The target was 4-carboxymuconolactone decarboxylase from Streptomycetaceae.

Target sequence: MHTFGDSWTRTALSTHDRSLVSVAIAATLGAFEPLRGQLRIALNNGVTRDEIVDLFIHLAAYAGAARAFETYQVALSVFAENTSSNPVESA

Starting nanobody, numbered sequentially along the chain: QVQLVESGGGLVQAGGSLRLSCAASGSISIYDPMGWYRQAPGKQRELVATILGETLTYYADSVKGRFTISRDNAKNTVYLQMNSLKPEDTAVYYCRHQGFRSSSADDYWGQGTQVTVSS

Backbone model:
Amino acid sequence: MHTFGDSWTRTALSTHDRSLVSVAIAATLGAFEPLRGQLRIALNNGVTRDEIVDLFIHLAAYAGAARAFETYQVALSVFAENTSSNPVESA
Amino acid sequence: QVQLVESGGGLVQAGGSLRLSCAASGSISIYDPMGWYRQAPGKQRELVATILGETLTYYADSVKGRFTISRDNAKNTVYLQMNSLKPEDTAVYYCRHQGFRSSSADDYWGQGTQVTVSS
Repeated sequence: MHTFGDSWTRTALSTHDRSLVSVAIAATLGAFEPLRGQLRIALNNGVTRDEIVDLFIHLAAYAGAARAFETYQVALSVFAENTSSNPVESA
Repeated sequence: QVQLVESGGGLVQAGGSLRLSCAASGSISIYDPMGWYRQAPGKQRELVATILGETLTYYADSVKGRFTISRDNAKNTVYLQMNSLKPEDTAVYYCRHQGFRSSSADDYWGQGTQVTVSS
């Protein structure tokens, strides 16, 4: 990813947990393009779609349902990238 | 490709209740928000309620406390329980499914079910 890897190499938080934190921060701030990037990273680091849904449900209790639904639209677009058709890739 | 079929609409007296159902063809992902919208004659279609998963809900202010959205993912069905109905709730109610998008919003909509609330 970026050369900001110092925070990503610390051991008290796993890469998986750091990805969840990064998604939550970007979603809470309404930073749509940073959120898109963090969601891609989270999926690549093994965060599941179920975990992302639970994250947004949890987030809604703190940042409000309106913000959570608004930013979840970004997650839908990222999920579509992973299942969107490249016809050659569908095997 | 998702097809949505609404049911449960009808004529009801003010103060009454109706339960709308929206059955989806195929498997519906817990990751796909579903919701209900309504359109009264001469007005724009407006959000009524939306749900993500089984528990995260959001409601228009005009229906809070009176309407409840729920979903049964095993049955691919979303419900709208409408209580304390008012004449201003009269509209065609549409089910919406927000599926995957490649670069734009591709949504699926039902054909609509009429709800008429008489005074």

Every structure and outcome here was predicted by computer, and none was checked by experiment.

## Trial 1: Phe100Tyr

After Phe100Tyr, in the binder's CDR3, predicted affinity for the target was about the same. The change gave an aromatic ring a hydroxyl, and with it the chance of a hydrogen bond. But the model could not place the nanobody reliably with either residue, so we had no contacts to compare. The starting design remained our parent sequence, the best so far.

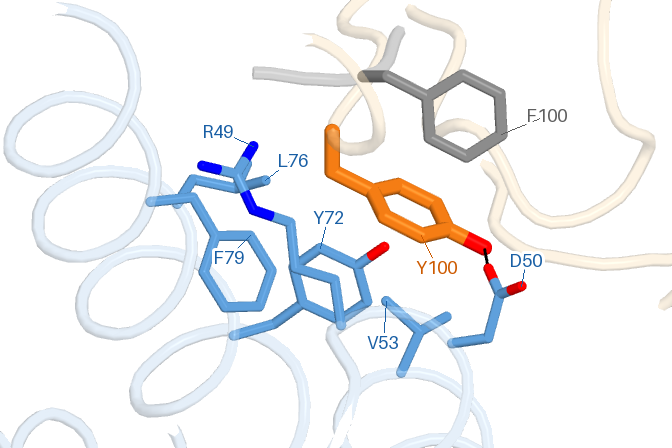
Phe100Tyr near target Arg49, Asp50 and Tyr72, with the old binder overlaid on the new pose, the old side chain gray, the new one orange and target residues blue. These views use one predicted model apiece and draw its polar contacts as dashes; a bond that most other predictions lack is treated as absent in the text.

## Trial 2: Tyr58Ala/Gln98Val

The Tyr58Ala/Gln98Val variant was predicted to bind less tightly than the parent sequence. It gave up a large ring in CDR2 and a polar amide in CDR3, both for small hydrocarbon side chains. Either loss might have mattered, but without a dependable pose we could not say which. Both changes were dropped.

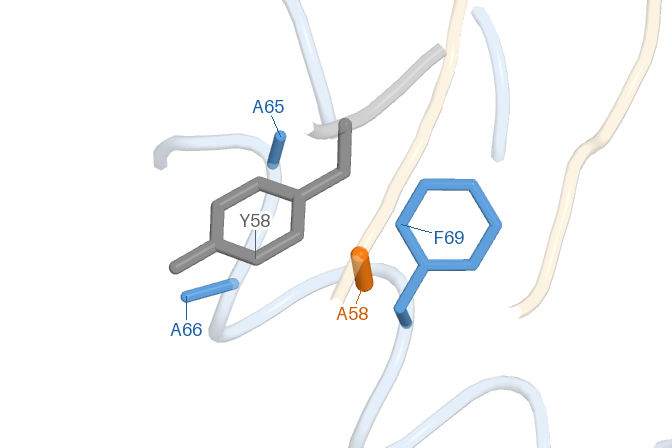
Tyr58Ala with target Ala65, Ala66 and Phe69.

## Trial 3: Tyr31Phe/Leu56Ile

With Tyr31Phe/Leu56Ile, modelled binding deteriorated. The first change removed a hydroxyl in CDR1, and the second moved a side-chain branch closer to the backbone in CDR2. These were conservative swaps, and with the complex still uncertain, no contact explained their cost. Neither was kept.

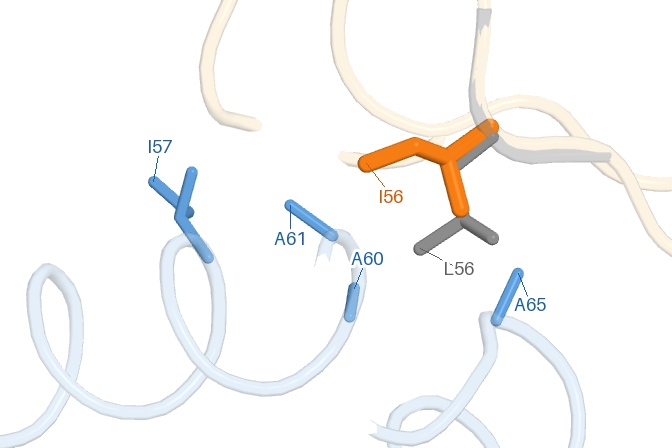
Leu56Ile near target Ile57, Ala60 and Ala65, with the old binder overlaid on the new pose.

## Trial 4: Ser102Asp

After Ser102Asp, the computed affinity was essentially unchanged. This put a negative charge in CDR3 where a small, neutral side chain had been. The nanobody still had no well-defined position on the target, and the parent sequence stayed as it was.

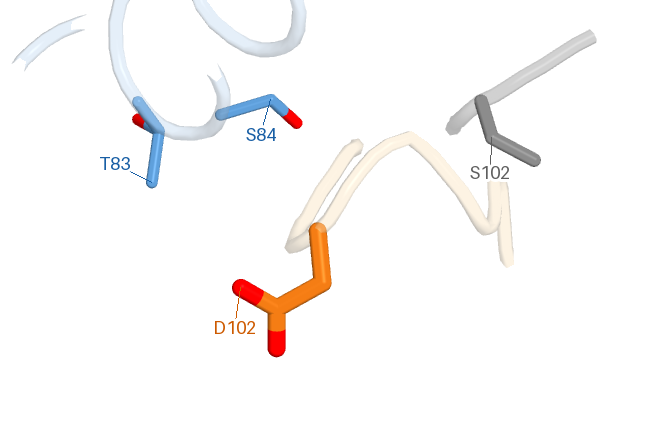
Ser102Asp near target Thr83 and Ser84, with the old binder overlaid on the new pose.

## Trial 5: Leu56Val/Ser102Asn

The Leu56Val/Ser102Asn complex was predicted to be weaker than that of the parent sequence. Valine shortened the CDR2 side chain, while asparagine added an amide to CDR3. Since position 102 had tolerated the similarly sized aspartate, the loss of leucine was the likelier cause, though there was no trustworthy pose to support that. Both changes were discarded.

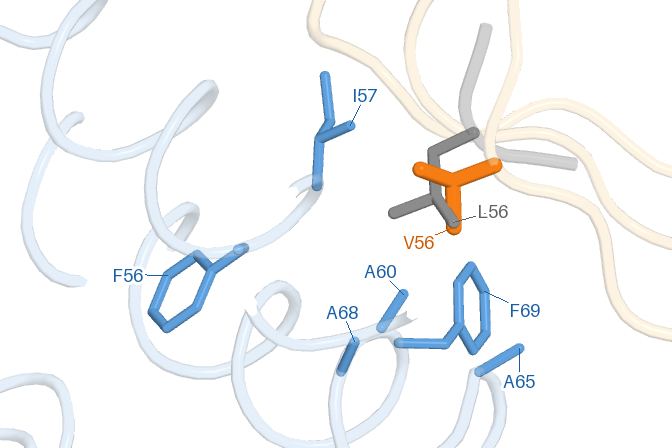
Binder Leu56Val with target Ile57, Ala60, Ala65 and Phe69.

## Trial 6: Gln98Met

With Gln98Met, predicted binding fell below that of the parent sequence. Methionine has roughly the reach of glutamine but lacks its amide. The pose remained unsettled, yet this single change suggested that polarity was useful at this CDR3 position, which also fitted the earlier result with valine. Gln98 stayed.

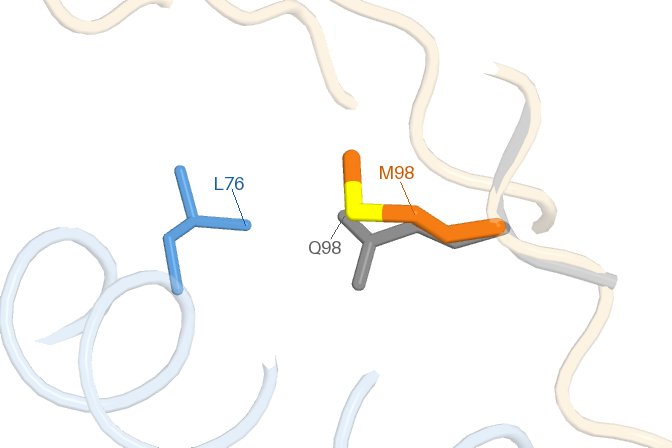
Gln98Met near target Leu76, with the old binder overlaid on the new pose.

## Trial 7: Tyr31Arg/Phe100Tyr

After Tyr31Arg/Phe100Tyr, predicted affinity was higher, and for the first time we had a convincing complex to look at. The binder's Tyr100 lay against target Arg49, Asp50, Val53, Tyr72 and Phe79. It formed a hydrogen bond with Asp50 and a backbone hydrogen bond with Arg49. That seemed a natural home for tyrosine, with hydrophobic neighbours for the ring and an acid for the hydroxyl.

Remember, though, that Phe100Tyr alone had made little difference. So Arg31 apparently contributed, alone or together with the tyrosine, although it made no consistent contact that could explain how. This variant became the parent sequence.

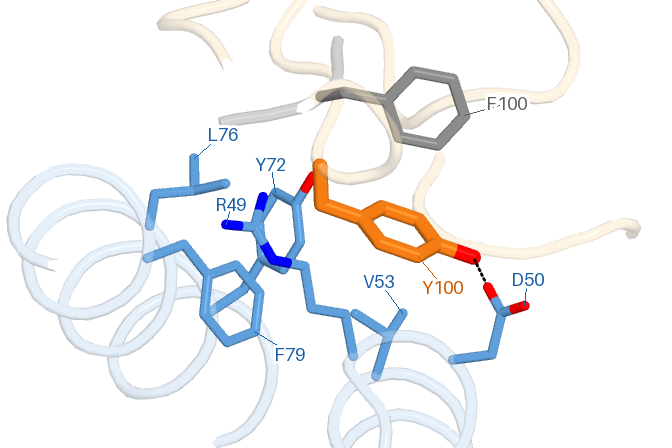
Phe100Tyr among target Arg49, Asp50, Val53, Tyr72 and Phe79, with the old binder overlaid on the new pose.

## Trial 8: Ser27Ile

The Ser27Ile variant was expected to bind less tightly than the parent sequence. Neither side chain at this CDR1 position engaged the target consistently, so the losses appeared elsewhere. Binder Leu56 came away from target Ile57, binder Tyr58 left target Ala65, and binder Gln98 lost a backbone hydrogen bond with target Tyr72. Perhaps the bulkier, branched residue altered the loop and shifted the fit. Ser27 was retained.

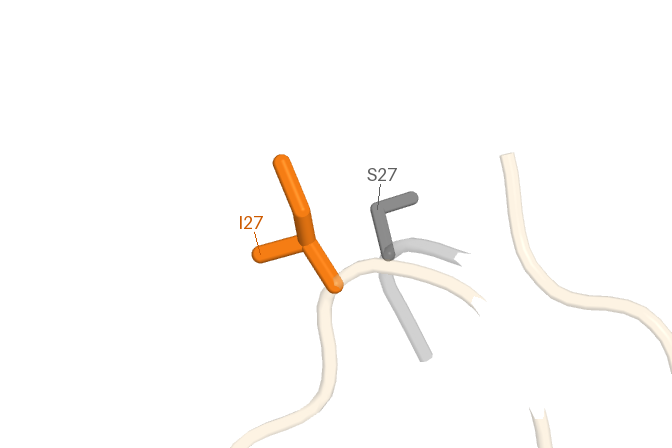
Ser27Ile, with the old binder overlaid on the new pose and no target residue close enough to draw.

## Trial 9: Pro33Val/Thr55Asp

With Pro33Val/Thr55Asp, modelled binding improved. In CDR1, proline had touched target Tyr72, whereas valine reached both Tyr72 and Phe69, a plausible match of a hydrophobic side chain to aromatic rings. Position 55, in CDR2, had no lasting contact before or after.

The rest of the interface adjusted too. Binder Arg31 now met target Val53 and made a backbone hydrogen bond with Tyr72, while binder Leu52 took over from Leu56 against target Ile57. Binder Leu47 and Tyr58 lost touch with target Phe69 and Ala65, respectively. Valine offered the more visible explanation, but the changes were never separated. Both were carried forward.

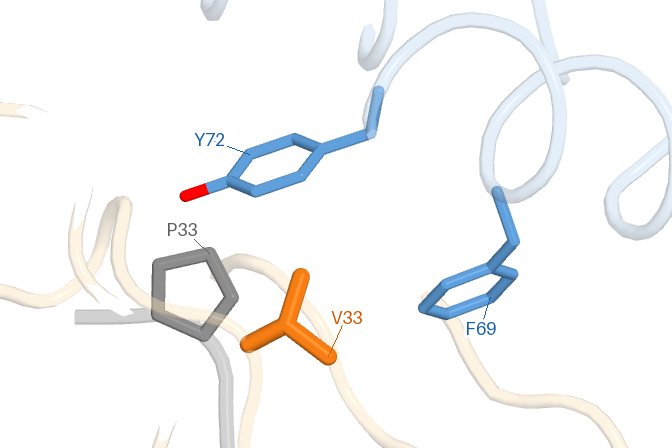
Pro33Val with target Phe69 and Tyr72.

## Trial 10: Ala105Val

After Ala105Val, predicted affinity was much higher. Alanine at this CDR3 position had made no regular contact, but valine nestled against target Phe79 and Ala80. Its extra methyl groups probably closed the gap to that hydrophobic patch.

Nearby, binder Tyr100 gained contact with target Leu76, and the backbone hydrogen bond with target Arg49 passed from Tyr100 to Ser104. Binder Arg31 lost its close packing with target Asp54. Here the large gain belonged to one change, and Val105 joined the parent sequence.

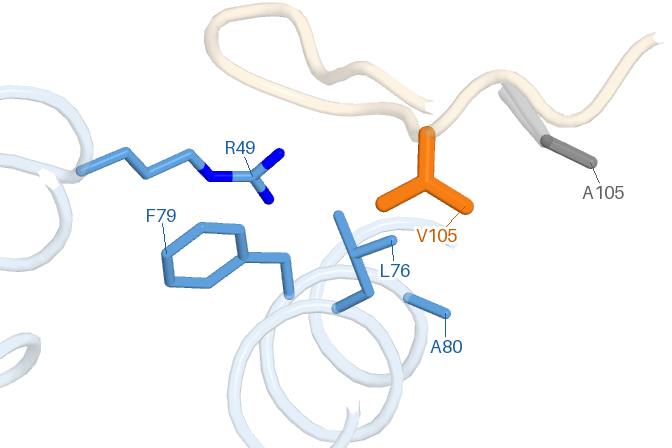
Ala105Val near target Arg49, Leu76, Phe79 and Ala80, with the old binder overlaid on the new pose.

## Trial 11: Arg31Tyr/Tyr58Asn

The Arg31Tyr/Tyr58Asn variant was predicted to bind far less tightly than the parent sequence. By now Arg31 lay along target Asp50 and Val53, with salt bridges to Asp50 and Asp54. Tyrosine kept the backbone hydrogen bond with Tyr72 but sat against Phe69 and Gln73, with no positive charge to offer the acids.

Meanwhile, Tyr58 had rested on target Ala66 and Phe69, and the shorter asparagine held neither. Binder Gln98 also left target Leu76, and Ser104 lost its bond with target Arg49. Both changes plausibly hurt, and neither was kept.

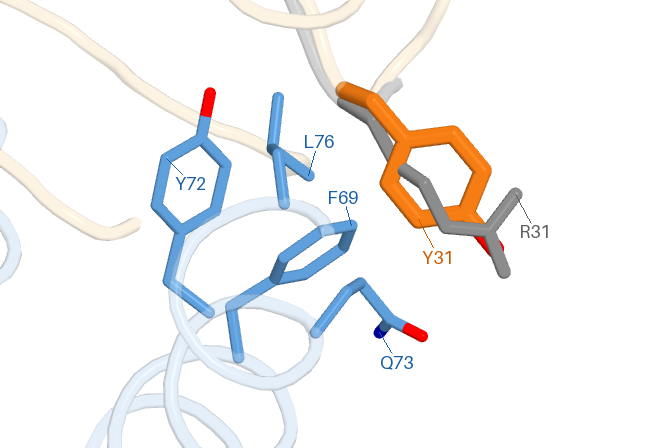
Arg31Tyr near target Phe69, Tyr72 and Gln73, with the old binder overlaid on the new pose.

## Trial 12: Gly99Ser/Tyr100Phe

With Gly99Ser/Tyr100Phe, computed binding weakened. Glycine and serine both only grazed target Tyr72 and Leu76. Phenylalanine preserved most of the ring's contacts and added Tyr72, while binder Tyr58 regained target Ala65. What disappeared was the contact with target Asp50, including the hydrogen bond.

That suggested the hydroxyl mattered in this pose, even though it had not helped the starting design. Serine might also have restricted CDR3, so we could not assign the loss. The parent sequence stood.

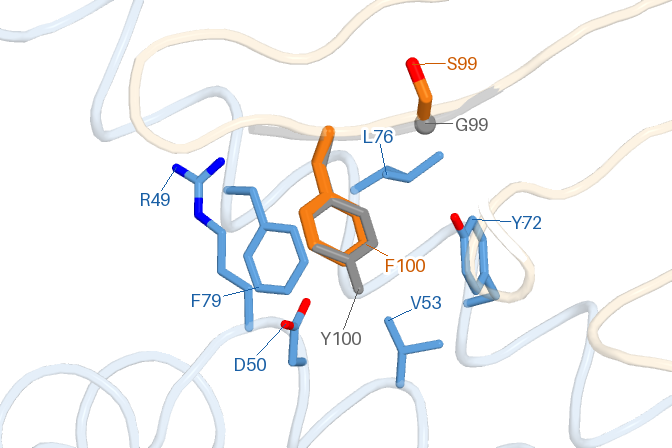
Gly99Ser/Tyr100Phe with target Arg49, Asp50, Val53, Tyr72, Leu76 and Phe79.

## Trial 13: Ser102Asp

After Ser102Asp, now tried in a well-defined complex, predicted affinity was about the same. You might have expected an acid near target Arg49 to form a salt bridge. But aspartate, like serine, only brushed that residue, presumably too peripherally for the charge to help. The change was not adopted.

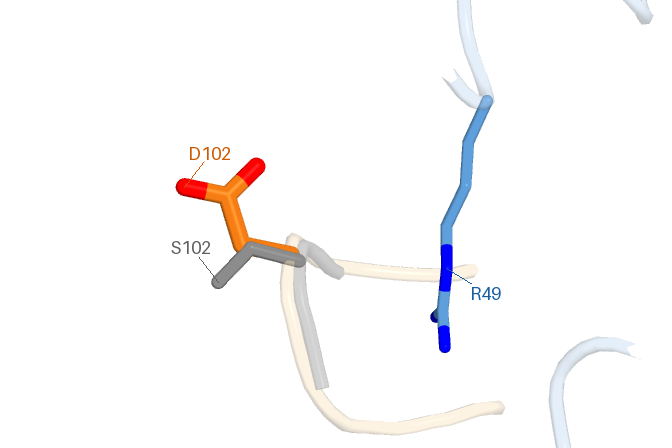
Ser102Asp with target Arg49.

## Trial 14: Thr50Ile/Val105Met

The Thr50Ile/Val105Met complex was modelled as weaker than that of the parent sequence. In CDR2, isoleucine touched target Phe69 just as threonine had. Methionine, however, lost valine's hold on target Phe79 and Ala80, and binder Tyr100 slipped off target Leu76.

The backbone hydrogen bond with target Arg49 moved from Ser104 back to Tyr100, and binder Arg101 gained a salt bridge with target Asp50, evidently without making up the difference. The likeliest reading was that position 105 suited a compact side chain better than a long, flexible one. Both changes were dropped.

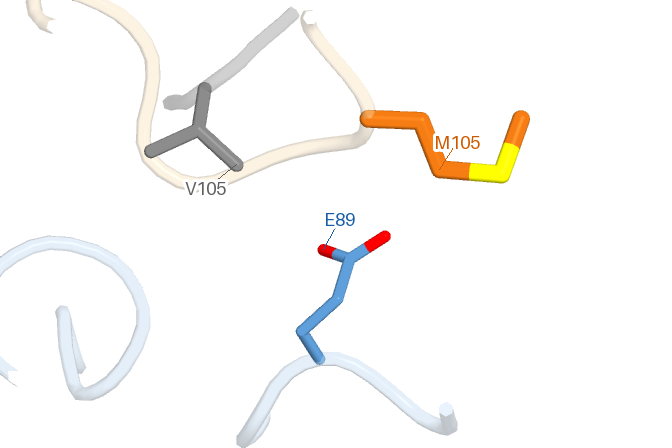
Val105Met near target Glu89, with the old binder overlaid on the new pose.

## Trial 15: Leu52Met/Tyr58Gln

With Leu52Met/Tyr58Gln, both in CDR2, predicted binding held steady. Methionine kept leucine's contacts with target Ile57, Phe69 and Tyr72 and added Ala68. Glutamine still reached target Ala66 and Phe69, and binder Gln98 recovered its backbone hydrogen bond with target Tyr72.

So position 58 seemed to need length more than a ring, although methionine could have masked a cost. With no clear gain, the parent sequence was unchanged.

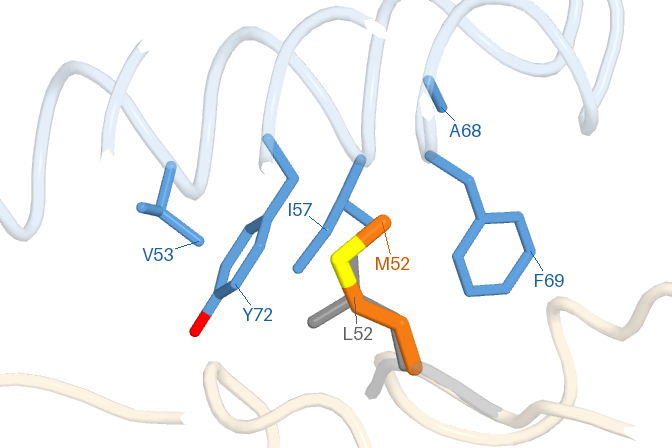
Leu52Met with target Ile57, Ala68, Phe69 and Tyr72.

## Trial 16: Leu56Arg/Tyr58Asp

After Leu56Arg/Tyr58Asp, predicted affinity was much lower, and the nanobody adopted a different pose. Leu56 had fitted against target Ala60, Ala65 and Phe69, whereas arginine touched only Ala61. Aspartate lost tyrosine's contacts with target Ala66 and Phe69. This hydrophobic surface offered no charged partners, which probably made it a poor place to bury either new side chain. Neither was kept.

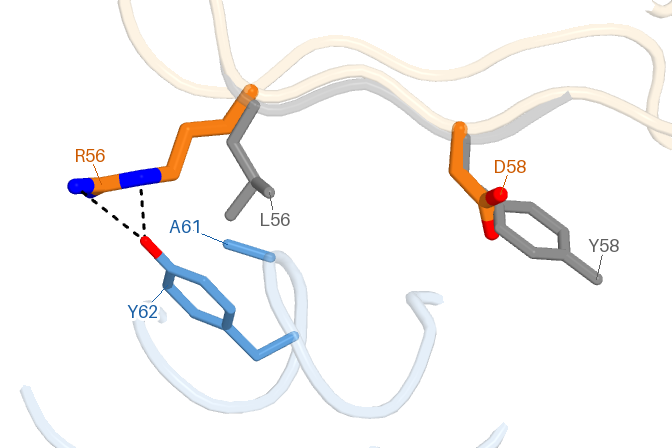
Leu56Arg/Tyr58Asp with target Ala61 and Tyr62, with the old binder overlaid on the new pose.

## The design and its target

The best design came from trial 10 and carried Tyr31Arg/Pro33Val/Thr55Asp/Phe100Tyr/Ala105Val. It was predicted to bind far better than the starting nanobody, with a confidently modelled interface.

Final sequence: QVQLVESGGGLVQAGGSLRLSCAASGSISIRDVMGWYRQAPGKQRELVATILGEDLTYYADSVKGRFTISRDNAKNTVYLQMNSLKPEDTAVYYCRHQGYRSSSVDDYWGQGTQVTVSS

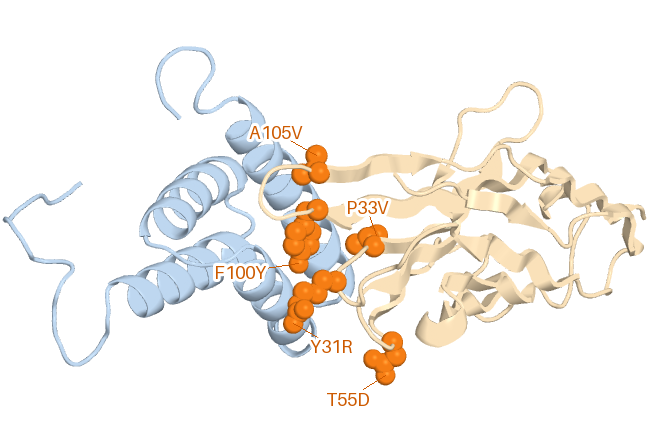
The whole final complex, with the target pale blue, the binder pale orange and side chains that differ from the start as orange spheres.

So what did this target want? The predictions favored hydrophobic cover for its helical face, with polar partners in specific places. Around target Phe69, that meant binder Val33, Thr50, Leu52 and Leu56, plus a side chain at 58 as long as tyrosine or glutamine. At target Phe79 and Ala80, it meant a compact valine at 105, the clearest single gain.

For the acidic patch of Asp50 and Asp54, the models favored arginine at binder position 31 and tyrosine at 100, whose ring also covered target Val53, Leu76 and Phe79. Binder Gln98 supplied a hydrogen bond to target Gln73, while Arg101 and Ser104 made backbone hydrogen bonds with target Arg49.

The predictions argued against charges at binder positions 56 and 58, short side chains at 58, hydrophobic replacements at 98, methionine at 105 and isoleucine at 27, though several of these were seen only in paired changes. Above all, they favored side chains that both suited the target's chemistry and had the size and shape to meet it.